A histidine followed by two leucines sits in a loop of the target, a carboxypeptidase-like regulatory domain-containing protein from Bacteroidaceae. The binder facing it is a nanobody, with binding loops CDR1, CDR2 and CDR3.

The target sequence is MECKRIIAGLFIYAGFASSVFSQTTGKIVDANLHPVEGATIVMQLPDSTYLDATISAADGTFMLEPEPENYQLIVQHLLYQTRQVKGQARDAGVITLESKDYNLDEVVIEPRI

The starting nanobody is QWQLVESGGGLVQAGGSLRLSCTASGFTVSETLIAWYRQTAGNEREWVAFIYSSGRTVYAKSVKGRFTISRDNAKNTVYLQMNSLKPEDTAVYYCATELIDKRRGAEEHWGQGTPVTVSS

Structure prediction before any mutation:
Amino acid sequence: MECKRIIAGLFIYAGFASSVFSQTTGKIVDANLHPVEGATIVMQLPDSTYLDATISAADGTFMLEPEPENYQLIVQHLLYQTRQVKGQARDAGVITLESKDYNLDEVVIEPRI
Amino acid sequence: QWQLVESGGGLVQAGGSLRLSCTASGFTVSETLIAWYRQTAGNEREWVAFIYSSGRTVYAKSVKGRFTISRDNAKNTVYLQMNSLKPEDTAVYYCATELIDKRRGAEEHWGQGTPVTVSS
Repeated sequence: MECKRIIAGLFIYAGFASSVFSQTTGKIVDANLHPVEGATIVMQLPDSTYLDATISAADGTFMLEPEPENYQLIVQHLLYQTRQVKGQARDAGVITLESKDYNLDEVVIEPRI
Repeated sequence: QWQLVESGGGLVQAGGSLRLSCTASGFTVSETLIAWYRQTAGNEREWVAFIYSSGRTVYAKSVKGRFTISRDNAKNTVYLQMNSLKPEDTAVYYCATELIDKRRGAEEHWGQGTPVTVSS
């Protein structure tokens, strides 16, 4: 036995499944496509059953363990409007958040010191 | 239970300094973002400073260069060092976060606030 697609010429003994890990990934950005750190992402089935949740990293990326056929994500951040998106793929793509109010034009995001 | 408690507010003369503290219980401050907000009478709360789990900080234009947000993980506490205070900084200061509840999703949590008065 053993998966033939994992490494050329090694399939006889190497039992690696070449399947991806059970993860759904994506990236959170603002309206200027800058990464949004610290957004909470809650994954639910379409009927709103909770599956998993995580927080976006400094580069805006996130990873969720379940790999459901269909899902919705609830994305929240103190500075941004809550957004719900539907997904069907392991890559949820780029999710853009809009600022909560008019005064967010005054938000200054500093480069790292 | 998740809790945020602010302290360190008070009365100070213009040009003076104060350090506010935000102590968390029930969660670890280094695992989430912590924000300082302030509210003046008759106005909505406005954000002042953020510190992310990564340690990155963001400041509102009105306080940049005068205020510094920092974190002490051993005390599970976030600080707001406020220097060169102006009467316009008079407000009730709140710390806030968002936390994930497996049953309710993401929820905002706020402290009760600590009042700061800057006299001219």

Numbering runs sequentially along each chain, with no antibody scheme, and every replacement is in the binder. All structures and outcomes here are computed predictions, not measurements, and real binding may differ.

The first step is Val58→Lys/Lys102→Leu. Val58 in CDR2 grazes target Val107 and Val108, while Lys102 in CDR3 rests against target Tyr50. Is this bad news for predicted binding? Yes, very bad. The variant cannot be placed reliably, so contacts offer no explanation.

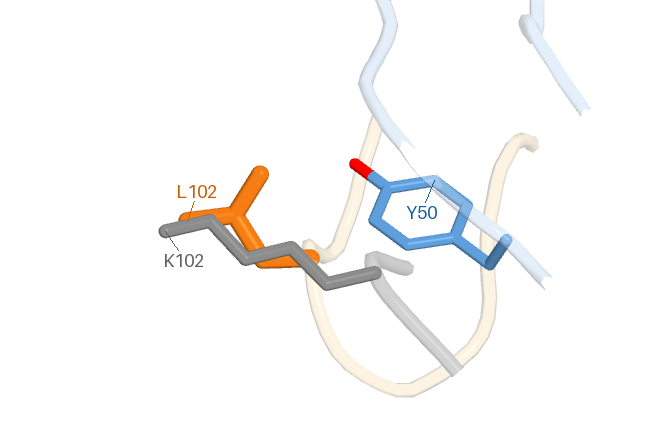
Lys102→Leu beside target Tyr50, with the old side chain gray, the new one orange and the target blue. Throughout, dashed lines are the polar contacts of just the one model drawn; some don't hold up in repeat predictions, and the text doesn't count them.

Glu98 in CDR3 lies against target Gln76, His77 and Leu78, hydrogen bonding to the His77 backbone. Is Glu98→Ile expected to enhance or reduce affinity? To enhance it greatly, and the replacement is kept. Isoleucine gives up the hydrogen bond but retains those neighbors and adds target Thr40, while binder Lys102 stops resting against target Tyr50. This patch probably prefers a branched hydrocarbon to a charge that must shed water.

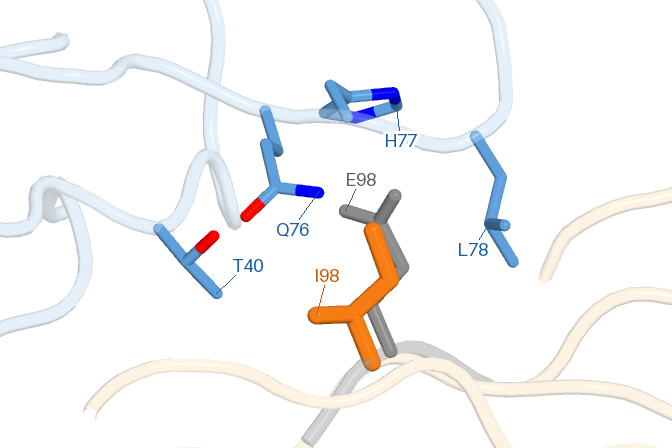
Glu98→Ile among target Thr40, Gln76, His77 and Leu78.

Next comes Ile34→Val/Lys102→Arg. Ile34 in CDR1 has no lasting target contact; Lys102 now forms a salt bridge with target Asp52 and hydrogen bonds with Tyr50 and Ala53. How does predicted affinity compare with the best design so far? It falls short. Arginine keeps the Tyr50 and Asp52 links but loses the one to the Ala53 backbone. That may matter, as may altered packing within the nanobody.

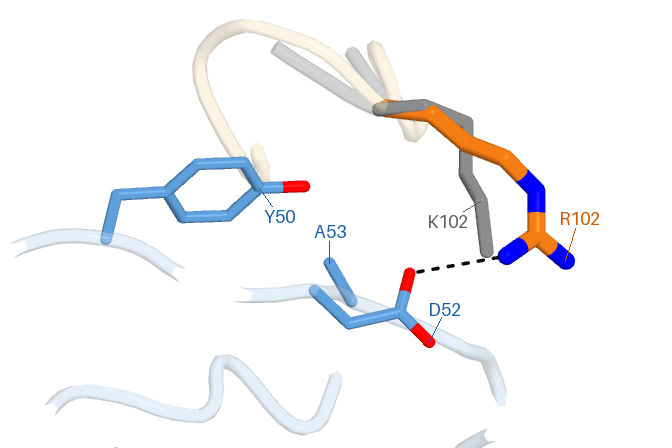
Lys102→Arg with target Tyr50, Asp52 and Ala53.

In CDR3, Asp101 brushes target Tyr50 and Glu108 leans on target Leu78. Would Asp101→Tyr/Glu108→Arg bind better or worse? Far worse, by prediction. The binder shifts, its Leu33 trading target His77 for Leu78. Tyr101 still only brushes the target, while Arg108 lies near target Lys100, suggesting repulsion between positive charges.

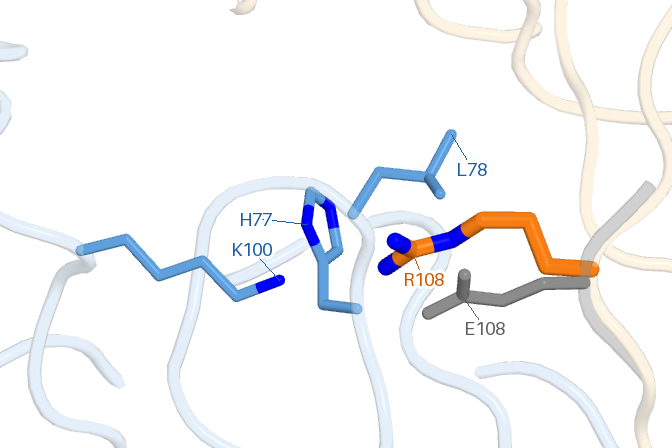
Glu108→Arg with target His77, Leu78 and Lys100.

In CDR2, Ser54 hydrogen bonds to target Glu37 through both backbone and side chain, and Tyr59 skims target Glu106. Does Ser54→Tyr/Tyr59→Asp harm modelled binding? Yes, severely, and no dependable complex emerges. A bulky ring may not fit serine's place, though the new acid could also contribute.

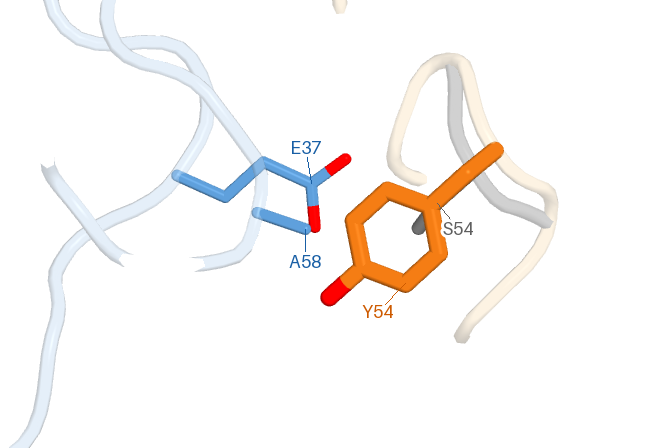
Ser54→Tyr overlaid on the earlier pose, near target Glu37 and Ala58.

Ser54→Arg/Thr97→Leu changes the same serine along with a CDR3 threonine at the edge of target Leu78. Is affinity expected to rise or fall? To fall steeply, with the binder's position left uncertain. Arginine could in principle pair with target Glu37, but serine's compact hydrogen bonding may matter more than charge. Leu97 could share the blame.

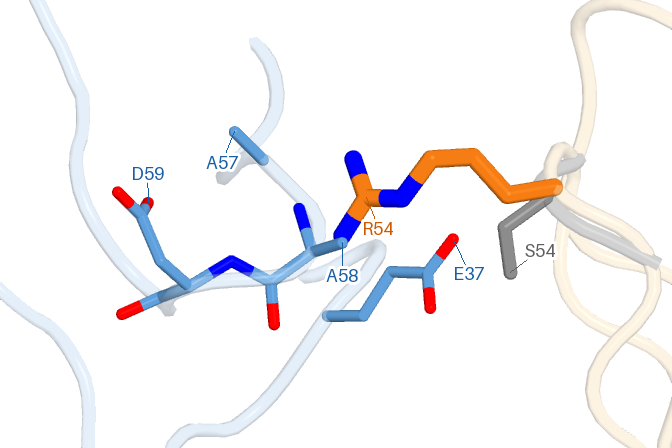
Ser54→Arg overlaid on the earlier pose, near target Glu37 and Asp59.

Leu33 in CDR1 meets target Gly38 and His77, and Tyr52 in CDR2 covers target Glu37 and His77. How does Leu33→Gly/Tyr52→Arg compare with the best design so far? Its predicted binding falls far short, with no trustworthy arrangement to inspect. Removing both leucine and ring plausibly strips away the support around the histidine.

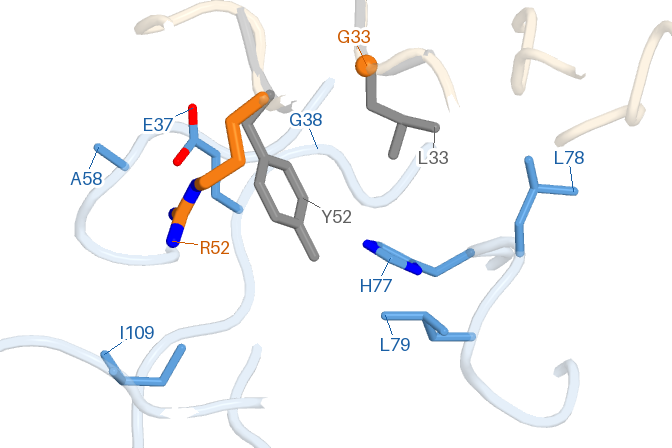
Leu33→Gly/Tyr52→Arg overlaid on the earlier pose, around target Glu37, Gly38 and His77.

Thr97 and Glu108 both border target Leu78, the threonine only faintly. Would Thr97→Phe/Glu108→Met bind better or worse? Much worse, the prediction says, and it settles on no reliable pose. The cause is unclear, but a nearby target leucine evidently does not guarantee a welcome for hydrophobic side chains.

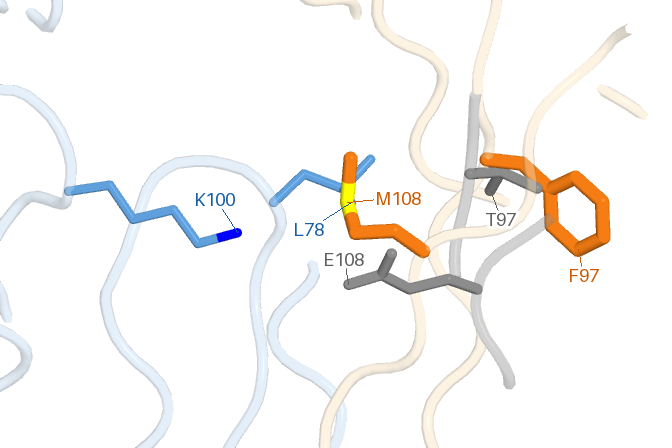
Thr97→Phe/Glu108→Met overlaid on the earlier pose, beside target Leu78 and Lys100.

Tyr59 makes only glancing contact with target Glu106. Is Tyr59→Lys bad news for computed binding? Yes, it is. Lysine grazes target Val107 and forms no salt bridge with the glutamate. Such faint contacts do not explain the loss.

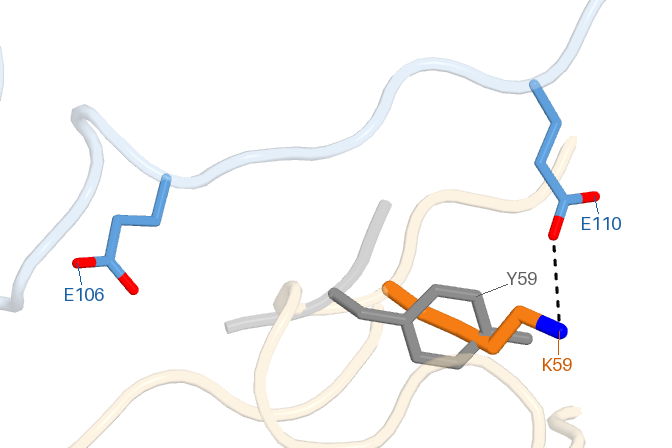
Tyr59→Lys with target Glu106 and Glu110.

Phe50 in CDR2 spans target His77, Leu78 and Leu79, while Lys102 holds its polar links to target Tyr50, Asp52 and Ala53. Is Phe50→Ile/Lys102→Arg expected to strengthen or weaken binding? To strengthen it greatly, and both replacements carry forward. Ile50 touches just target Leu79, Arg102 lies against target Tyr50, and binder Leu33 gains target Leu78. A smaller residue at 50 may let the target loop seat better, although neither replacement is tested alone.

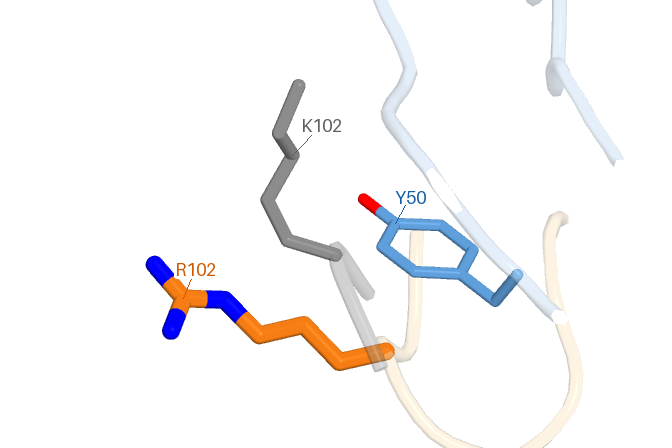
Lys102→Arg beside target Tyr50, with the old binder overlaid on the new pose.

Tyr52 now covers target Glu37, Gly38 and His77, whereas Thr57 in CDR2 has no regular partner. How does Tyr52→Ser/Thr57→Ile compare with the best design so far? It trails far behind in predicted affinity. Ser52 hydrogen bonds to target Glu37 but loses the other neighbors, and Ile57 reaches target Glu110. These additions probably cannot make up for the ring's broad surface.

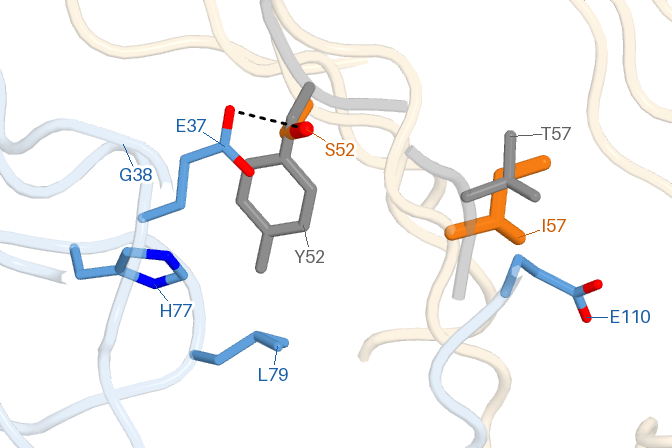
Tyr52→Ser/Thr57→Ile with target Glu37, Gly38, His77 and Glu110.

Ser54 still grips target Glu37, and Tyr59 now skims target Val107 and Val108. Would Ser54→Asn/Tyr59→Leu bind better or worse? Far worse, as modelled. Asn54 bonds to Glu37 through its side chain but loses the backbone bond, while Leu59 grazes target Val108 and Glu110. A need for a small residue fits every replacement at 54, though each comes with a second change.

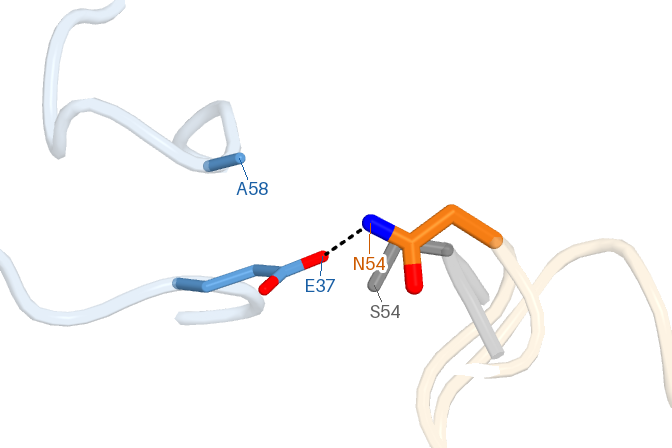
Ser54→Asn near target Glu37 and Ala58.

Thr57→Leu/Arg102→Lys alters the unengaged threonine and the arginine resting on target Tyr50. Is this bad news for predicted binding? No, neither good nor bad, so the design stays as it is. The pose shifts, Leu57 brushes target Val108, and Lys102 keeps the tyrosine contact. Either long, positive side chain seems to serve, hinting that Ile50 drives the earlier gain.

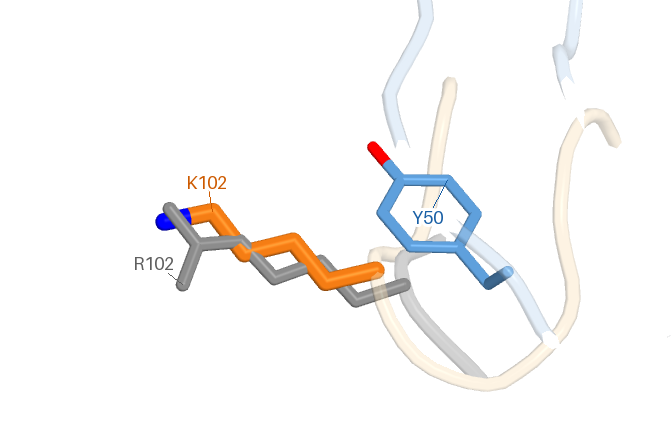
Arg102→Lys beside target Tyr50.

Val58 lightly meets target Val107 and Val108, and Ile98 nestles among target Thr40, Gln76, His77 and Leu78. Is Val58→Trp/Ile98→Tyr expected to enhance or reduce affinity? To reduce it. Trp58 reaches target Ile109, and Tyr98 keeps isoleucine's neighbors while hydrogen bonding to Gln76, but binder Arg102 leaves target Tyr50. Extra bulk may be displacing CDR3.

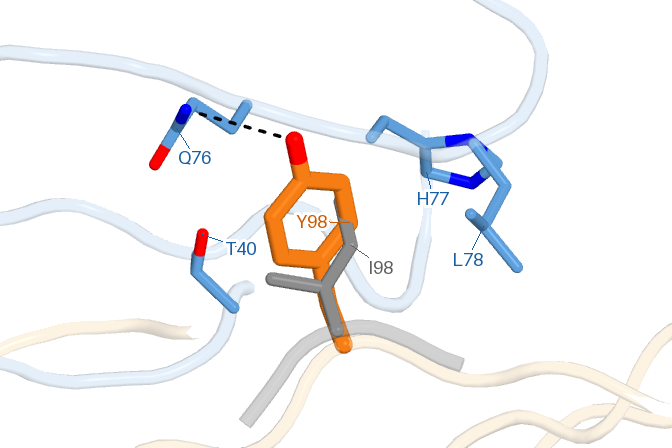
Ile98→Tyr among target Thr40, Gln76, His77 and Leu78.

Ala106 in CDR3 touches target Thr40, and its backbone hydrogen bonds to target Gln76. How does Ala106→Ser compare with the best design so far? It matches closely in predicted affinity and is not adopted. The hydroxyl bonds to both residues, but the binder shifts and its Ile98 loses target His77. The new bonds may merely offset what is lost.

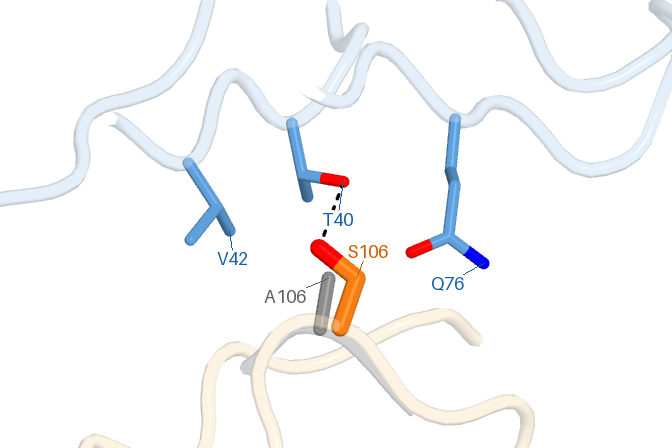
Ala106→Ser with target Thr40, Val42 and Gln76.

Would Val58→Trp alone, replacing the valine that grazes target Val107 and Val108, bind better or worse? Neither: the prediction is about the same, and valine stays. Tryptophan finds no lasting contact here. Its neutrality points to Tyr98 as the likelier cause of the loss when the two are paired.

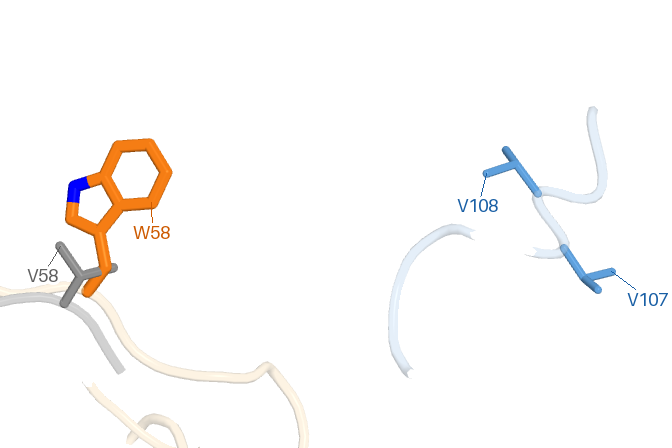
Val58→Trp near target Val107 and Val108.

Glu108 leans on target Leu78 and, in this design, forms a salt bridge with target Lys100. Does Glu108→Trp hurt expected binding? Yes, badly. Tryptophan keeps the leucine contact but loses the bridge, and as the pose shifts, binder Ile98 leaves target Gln76 and binder Arg102 leaves target Tyr50. Together with the arginine and methionine variants, this suggests that the negative charge matters.

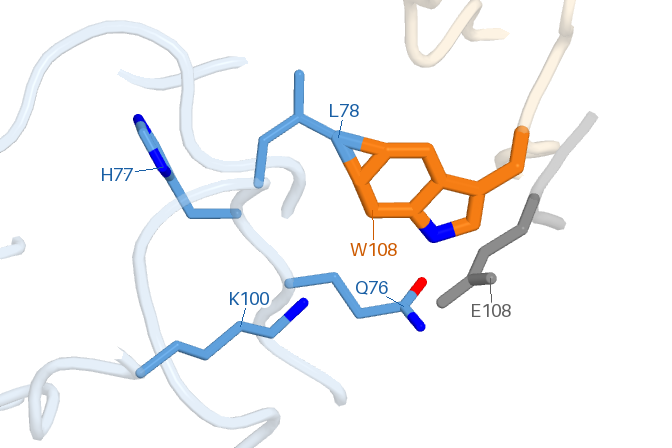
Glu108→Trp with target Gln76, His77, Leu78 and Lys100.

The best design overall carries Phe50→Ile/Glu98→Ile/Lys102→Arg. It is predicted to bind far better than the start, with a confidently modelled interface.

Its sequence is QWQLVESGGGLVQAGGSLRLSCTASGFTVSETLIAWYRQTAGNEREWVAIIYSSGRTVYAKSVKGRFTISRDNAKNTVYLQMNSLKPEDTAVYYCATILIDRRRGAEEHWGQGTPVTVSS

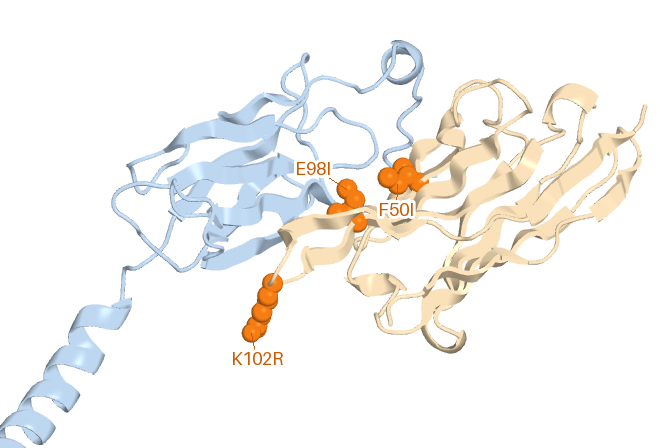
The whole final complex, target pale blue and binder pale orange, with side chains that differ from the start as orange spheres.

What, then, does this target want? The predictions favor moderately sized hydrophobic side chains around its His77, Leu78 and Leu79. Binder Ile98 has the clearest support, with Ile50 and Leu33 alongside. Binder Trp47 against target Leu79 and Val107, and binder Ile100 against the strand from target Ala53 to Ile55, extend that surface but are untested.

Around target Glu37, the favored binder keeps an aromatic Tyr52, a small hydrogen bonding Ser54 and a salt bridge from the untested Arg56. It also keeps Tyr59, offers acidic Glu108 to target Lys100, and lays arginine or lysine at 102 against target Tyr50. The predictions argue against an acid or a large ring at binder position 98, enlarging 54, stripping the side chains at 33 and 52, or removing the negative charge at 108.